The target was a UDP-glycosyltransferases domain-containing protein.

Target sequence: MENIEKKAASCKRVHCLVLSYPAQAESIEAYLESFWQIGPRSLCELVEKMNGSGVPVDCIVYDSFLAWALDVAKKFGLVGAAFLTQSSVVDCIYYHVNKGLLKLPLPDNQLLLPGMPPLEPQDMPSFIYQLGSYPAVADMVVKYQFDNIDKADWVLCNTFYELEKYVIIDKV

Starting minibinder sequence: GILERIFKLLSLASESFFFFGDEEGKKKLKKIKKKLKKELKKFKEDDDVDIETYRVSPDDGDFDDDDSFRMLIFVLVR

Predicted structure:
């Protein structure tokens, strides 16, 4: 089995799909709904273009928020590598909410989760308390991010791009 | 390495996603987008790996500009 770092080191070309939020969208909810339809199609078209030109695609590395990218990778038999861009504390919270073991909004007091030290309210990013105002964002960060993650070939964790890096394999 | 550069770009793009809607958020978004452009430029200047970018928008409106946020997906080819 070839690890993802070795696979990436042998890479000669990288194609980066840039998903832009148009200025005329009136709300993030409308944007995300439109984008969830267009994103998978655009990624499929890019992969098809590369395969058709005789340049075989090896791997898709994607933000775990864009969970549909894994479905595309599996459609074409590619390696899918999910990247968790949020802190491990935050993603642990989202995972437990996804599994029905924790309910948002979070309590005002100390939070006790299995395998974690006690979490104080000041340890939480403020946007967790705002998710109720943005149902589409909540769906993305809680539901879609973790619904298919068991199928990812690699799950990579990075607490912040200027801090220590983690690799979390199969368990959160 | 290439994964480290991809990680930095993904982290910046993800950070920019959460600054939506108000004037303070727009200022922070502009700063993050400037960092993102700078890091993409560094990536493109690397002679070891070619990077090509493909912009996709839900509308066909043409704008190369400051008020959009970006989410990135990387397709690696040998």
């Amino acid at each position: 089995m070839e690890n993802i770092e070795k696979k990436a080191a042998s890479c000669k070309r990288v194609h980066c799909l840039v998903l832009s939020y148009p200025a005329q969208a009136e709300s993030i909810e409308a944007y995300l709904e439109s984008f969830w339809q267009i994103g998978p199609r655009s990624l499929c078209e890019l992969v098809e273009k590369m395969n058709g030109s005789g340049v075989p695609v090896d791997c898709i590395v994607y933000d775990s928020f864009l969970a549909w990218a894994l479905d595309v990778a599996k459609k074409f038999g590619l390696v899918g590598a999910a990247f968790l861009t949020q802190s491990s504390v935050v993603d642990c919270i989202y995972y437990h909410v996804n599994k029905g073991l924790l309910k948002l909004p979070l309590p005002d007091n100390q939070l006790l989760l299995p395998g974690m030290p006690p979490l104080e309210p000041q340890d939480m990013p403020s946007f967790i308390y705002q998710l109720g105002s943005y149902p589409a964002v909540a769906d993305m960060v809680v539901k879609y991010q973790f619904d298919n993650i068991d199928k990812a070939d690699w799950v990579l964790c990075n607490t912040f791009y200027e801090l220590e890096k983690y690799v979390i394999i199969d368990k959160v | 390495g290439i994964l480290e550069r991809i990680f930095k770009l993904l982290s910046l793009a993800s950070e920019s996603f959460f600054f939506f809607g108000d004037e303070e958020g727009k200022k922070k978004l502009k700063k993050i987008k400037k960092k993102l452009k700078k890091e993409l430029k560094k990536f493109k200047e690397d002679d070891d790996v070619d990077i090509e970018t493909y912009r996709v928008s839900p509308d066909d409106g043409d704008f190369d500009d400051d008020d959009s946020f970006r989410m990135l997906i990387f397709v690696l080819v040998r």

All structures and binding effects described here were computed, not measured.

The first candidate carried F69→N in the binder's second strand and, modelled with the target, seemed to bind about as well as its parent, the starting design. Asparagine gave up the ring's contact with target Y31 but touched A23 and kept the backbone hydrogen bond to Y21, suggesting that the ring was dispensable. The mutation was not kept.

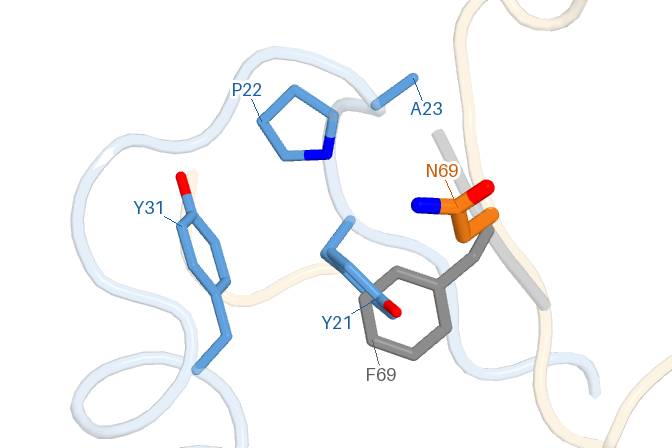
F69→N near target Y21, P22, A23 and Y31, with the old side chain gray, the new one orange and target residues blue. In every panel, a dashed line is a polar contact in that particular model; the discussion ignores those that don't recur across predictions.

Combining F69→N, F74→V and R78→Q was predicted to weaken binding. The pose shifted, and binder N69 lost its backbone bond to target Y21. Binder V74 now paired with target L17, and Q78 with target K12 and R13, previously the partners of binder residues 73 and 77. The second strand had apparently slipped by one residue, though no single mutation could be blamed.

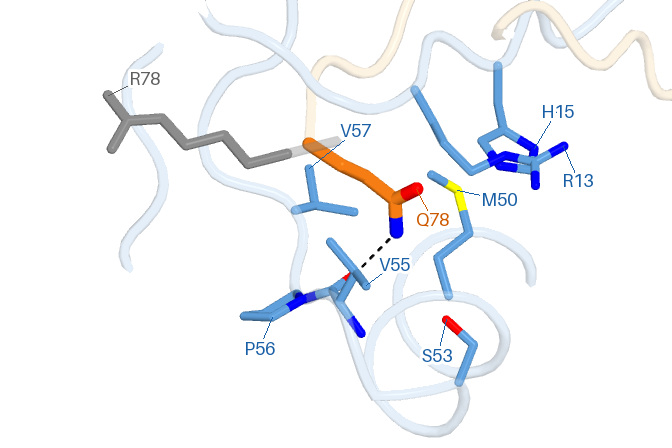
R78→Q beside target R13, M50, V55, P56 and V57.

Once V56→G was in the first strand, predicted affinity was lower. Valine had rested against target L19 and S42 while its backbone paired with target V18 and S20. Glycine formed a backbone bond to S42 but lost the packing and the S20 bond. Its flexibility probably also made the strand less stable.

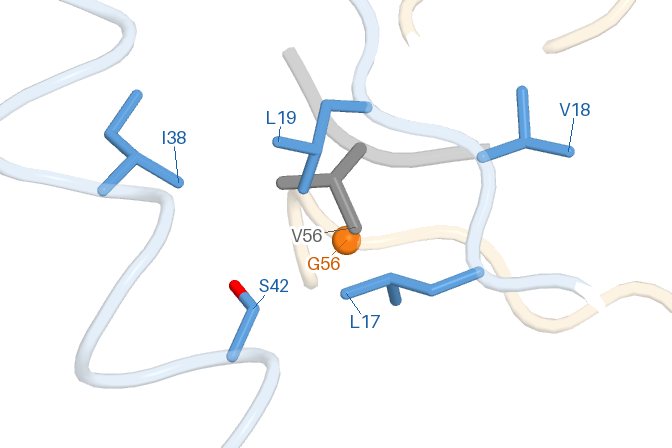
V56→G beside target V18, L19, I38 and S42.

For V75→A in the second strand, computed binding stayed close to the parent's. Alanine preserved both the backbone bond to target H15 and the contact with V57, so a methyl group appeared sufficient here. The parent was retained.

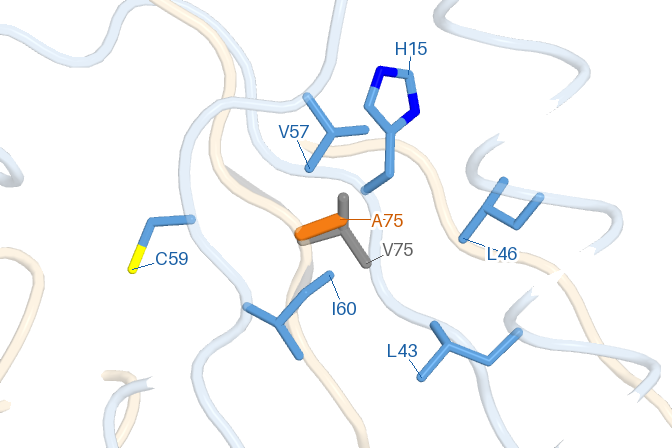
V75→A among target H15, L43, L46 and V57.

The R78→N variant, modelled in the complex, was seemingly little different as a binder. The terminal arginine had formed a salt bridge with target D58 but lay near the like charge of target K7. Asparagine hydrogen-bonded to D58 instead, and the lost attraction and relieved repulsion may have offset each other.

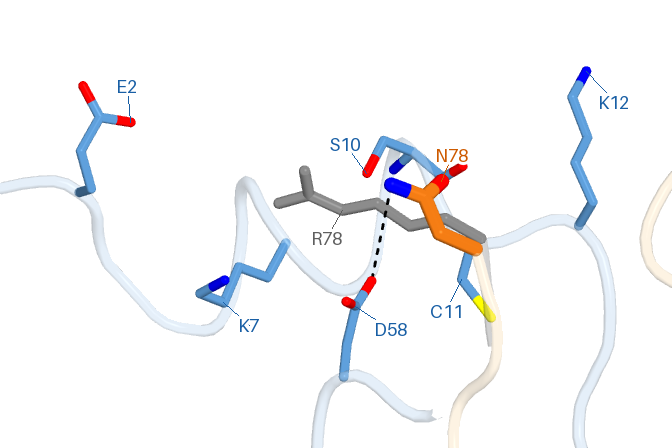
R78→N near target K7, K12 and D58.

Together, L3→T, E4→D and L76→K were predicted to weaken binding greatly. No reliable pose emerged, leaving only the old contacts to interpret. Binder L3 had lain against target I4, E5 and A8, and binder L76 against target A8, C11 and V61, while binder E4 had no steady partner. Replacing both leucines, one with a charge in nonpolar surroundings, plausibly undermined this patch.

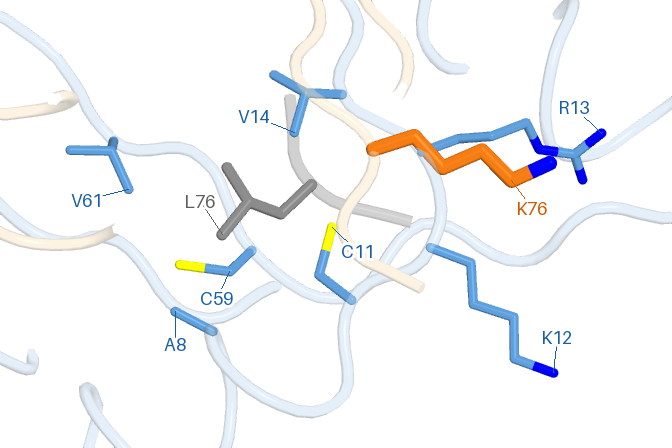
L76→K, laid onto the parent's pose, near target A8, C11, V14 and V61.

With L10→K, F17→Y and F74→Q in the sequence, expected affinity was far lower, and the binder could not be placed with confidence. In the parent, L10 had touched target D63 and F83, F17 target I28, L32, V137 and M140, and F74 target V14 and C16. Each mutation added polarity at a largely hydrophobic contact, a likely cost, but their shares were unresolved.

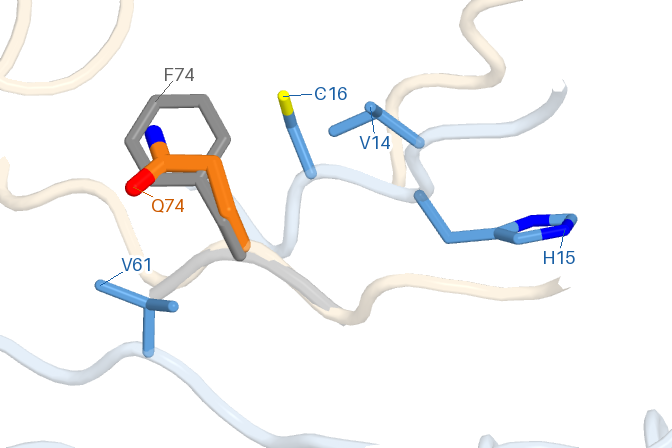
F74→Q beside target V14, H15, C16 and V61.

For L3→R, V49→I and V56→E, computed binding deteriorated sharply. Arginine only grazed target E5, abandoning leucine's packing on that helix, and binder residue 49 moved from target R13 to V14. Glutamate kept valine's backbone bonds but set a charge against target L19. Both lost packing and partial burial of a charge may have contributed.

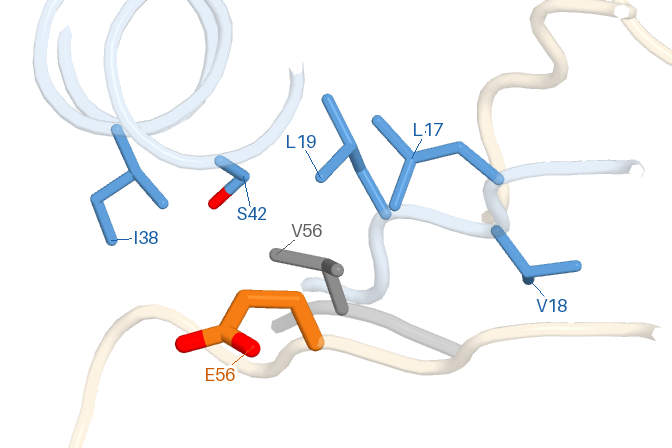
V56→E beside target L17, L19, I38 and S42.

The candidate bearing T53→W, R70→T and R78→H appeared, as modelled, to bind much like the parent. Tryptophan settled against target C16 and V18, which threonine had only brushed, while binder position 70 largely withdrew from V18. Histidine touched target D58 without the salt bridge. Gains and losses possibly balanced, and none of the mutations was kept.

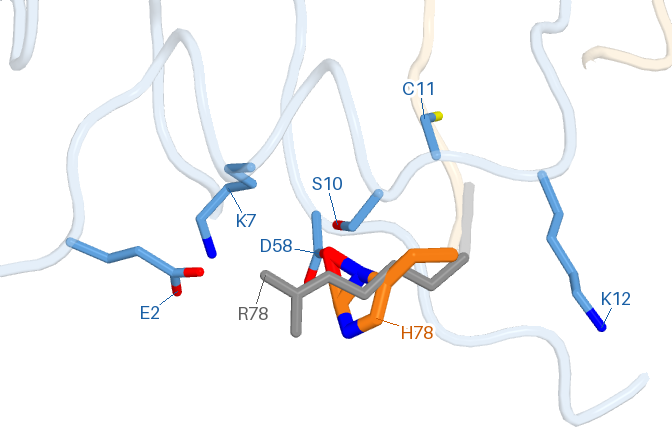
R78→H near target K7, C11 and D58.

S14→E in the binder's first helix was predicted to leave binding essentially as it was. Serine had hydrogen-bonded to target T85 and Q86. Glutamate kept the T85 bond and reached target F65, perhaps compensating for its approach to the negative charge of target D63.

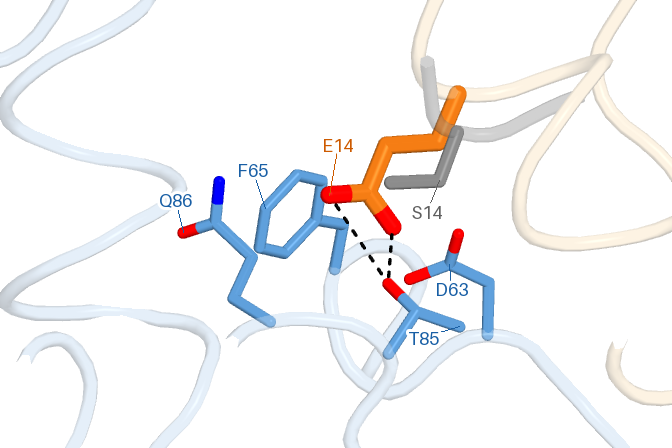
S14→E among target D63, F65, T85 and Q86.

Once F17→M was in the same helix, computed affinity was about unchanged. Methionine lost target I28, L32 and V137 but retained M140 and added F65. A flexible hydrophobic side chain seemed able to stand in for the ring.

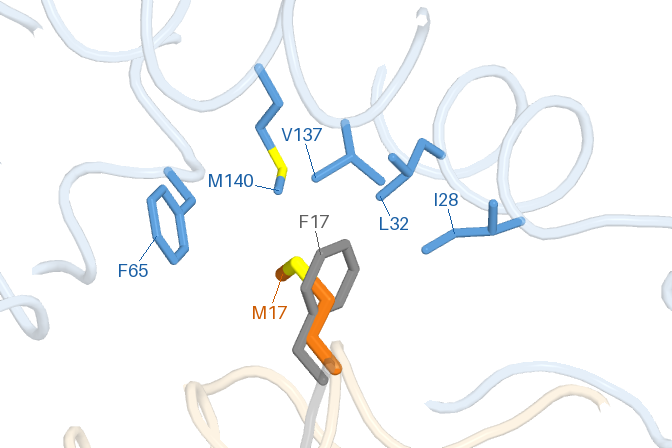
F17→M among target I28, L32, F65, V137 and M140.

For F74→G, predicted binding deteriorated relative to the parent. The backbone bond to target V61 survived, but packing against target V14 and C16 disappeared. This single mutation suggested that strand pairing alone was not enough here, and that a side chain helped by covering those residues or stiffening the strand.

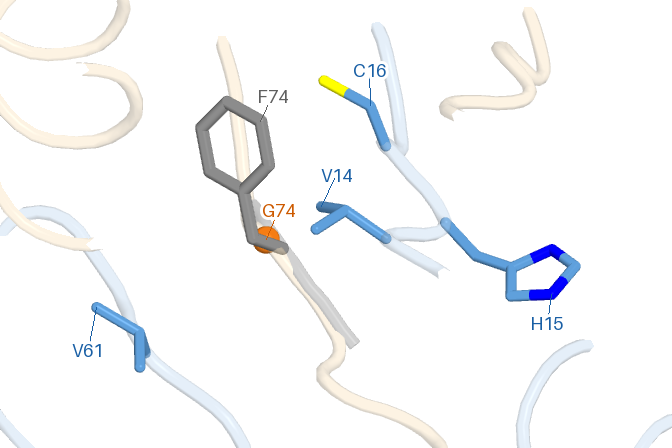
F74→G beside target V14, C16 and V61.

The V77→E variant, modelled with the target, was seemingly a stronger binder. Glutamate preserved the backbone bonds to target K12 and R13 and the contacts with V55 and P56. It lost target V57, but lay along R13 and hydrogen-bonded to H15. The new bond, in a basic neighborhood suited to a carboxylate, probably explained the gain. This candidate became the parent.

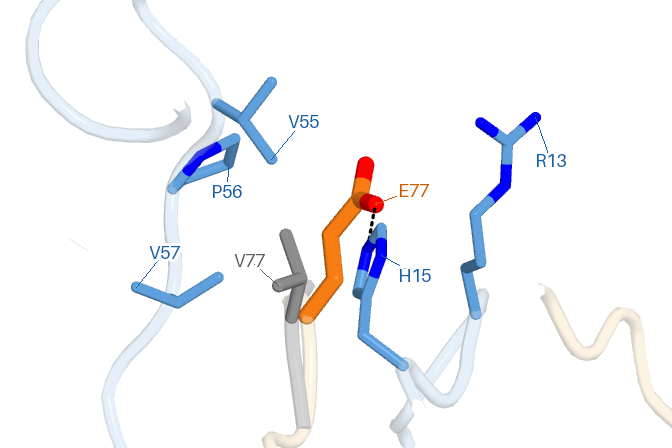
V77→E among target R13, H15, V55, P56 and V57.

L3→Q, I51→V and E77→D in this new parent were predicted to weaken binding severely. Glutamine scarcely reached the target helix that leucine had packed against, and valine kept target C16 but lost V14. Aspartate still bonded to target H15 but lost the P56 contact and the K12 backbone bond. Any of these losses could have mattered, and E77 stayed.

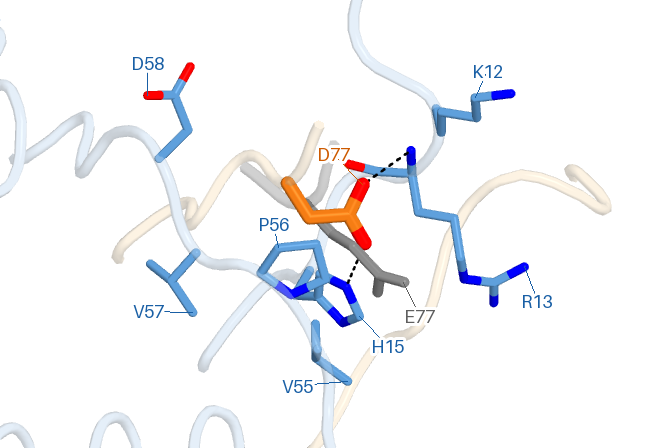
E77→D near target K12, R13, H15, V55 and P56.

Once S68→Q, F69→P and F74→L were in the second strand, predicted affinity was higher. Glutamine took over the backbone bond to target Y21 from binder position 69 and touched target A23, while proline made only glancing contacts. Leucine preserved phenylalanine's contacts with target V14, C16 and V61. A rearranged start to the strand may have helped, but no mutation was tested alone. All three were carried forward with E77.

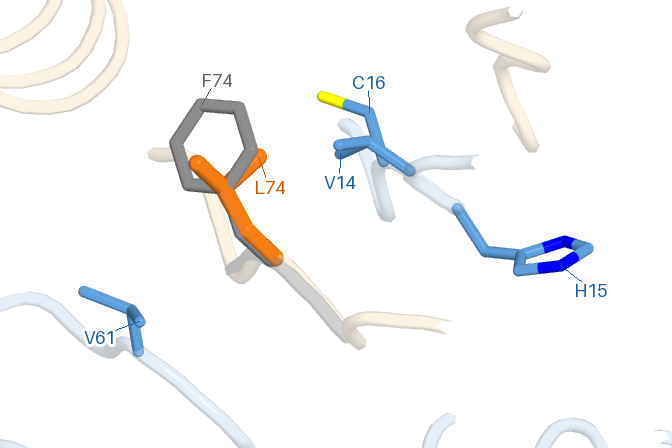
F74→L beside target V14, H15, C16 and V61.

For E52→D, Y54→N and V75→I, computed binding fell far below that of the updated parent. Backbone pairing persisted at all three positions, but asparagine lost tyrosine's hydrogen bond and packing with target H15. Isoleucine reached beyond target V57 to L43, L46 and M50, contacts that either failed to compensate or reflected crowding.

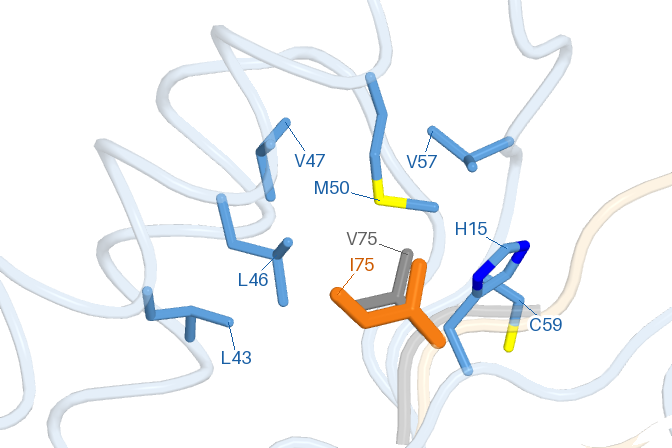
V75→I among target L43, L46, M50 and V57.

The variant with E52→D, Y54→N and D67→K was, as modelled, a weaker binder. Aspartate formed a salt bridge with target R13, and binder position 67 stayed at the fringe of the interface. Asparagine lost target H15 and L46, touching L17 instead. Loss of the tyrosine was a plausible cause here and in the preceding candidate, although it was never separated from E52→D.

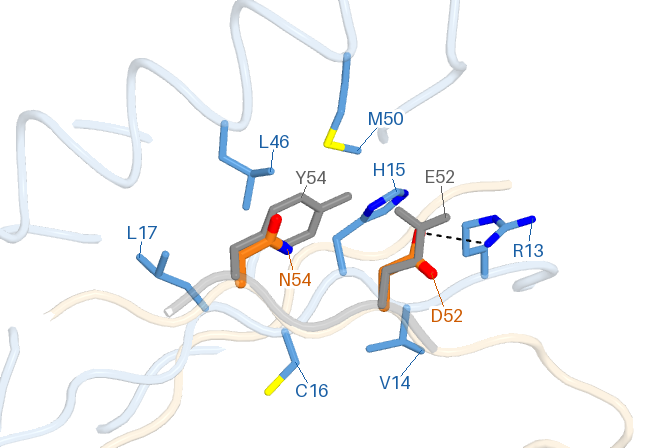
Y54→N and E52→D beside target R13, H15, L17 and L46.

F17→L, D50→E and V75→L together were predicted to leave binding about the same. Binder L17 kept target Y31 and F65 but lost I28, L32 and M140, and E50 lacked aspartate's salt bridge to target R13. Binder L75 added a contact with target L46, perhaps offsetting these losses. The parent was retained.

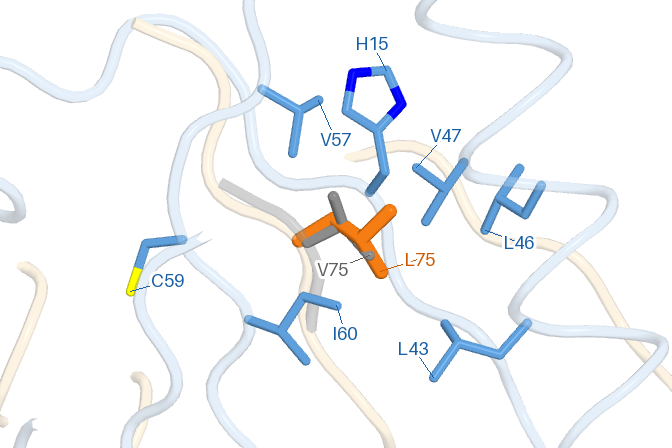
V75→L among target H15, L43, L46 and V57.

The best design thus carried S68→Q, F69→P, F74→L and V77→E. Its interface was modelled with confidence, and it was predicted to bind far better than the starting design.

Final sequence: GILERIFKLLSLASESFFFFGDEEGKKKLKKIKKKLKKELKKFKEDDDVDIETYRVSPDDGDFDDDDQPRMLILVLER

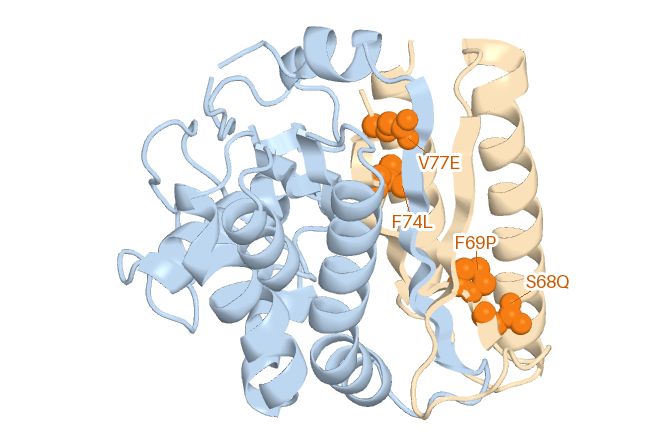
The final complex, with the target pale blue, the binder pale orange and the side chains that differ from the start as orange spheres.

Overall, the predictions favored a binder whose two strands, around residues 50–56 and 68–77, paired in register with target K12–Y21, while its first helix supplied hydrophobic contacts. Along the binder's strands they favored valine at 56, a substantial nonpolar side chain such as leucine or phenylalanine at 74, and glutamate at 77 facing target R13 and H15. Binder Q68 and P69 were favored as a set with L74. Evidence from combined mutations alone also supported keeping tyrosine at 54 and leucines at 3, 10 and 76.

The models were more permissive at binder positions 14 and 78, which accepted other polar residues, at 17, which accepted methionine or leucine, and at 75, which accepted alanine or leucine. They disfavored glycine at 56 or 74 and, most strongly, combinations that put polar or charged side chains into the hydrophobic contacts.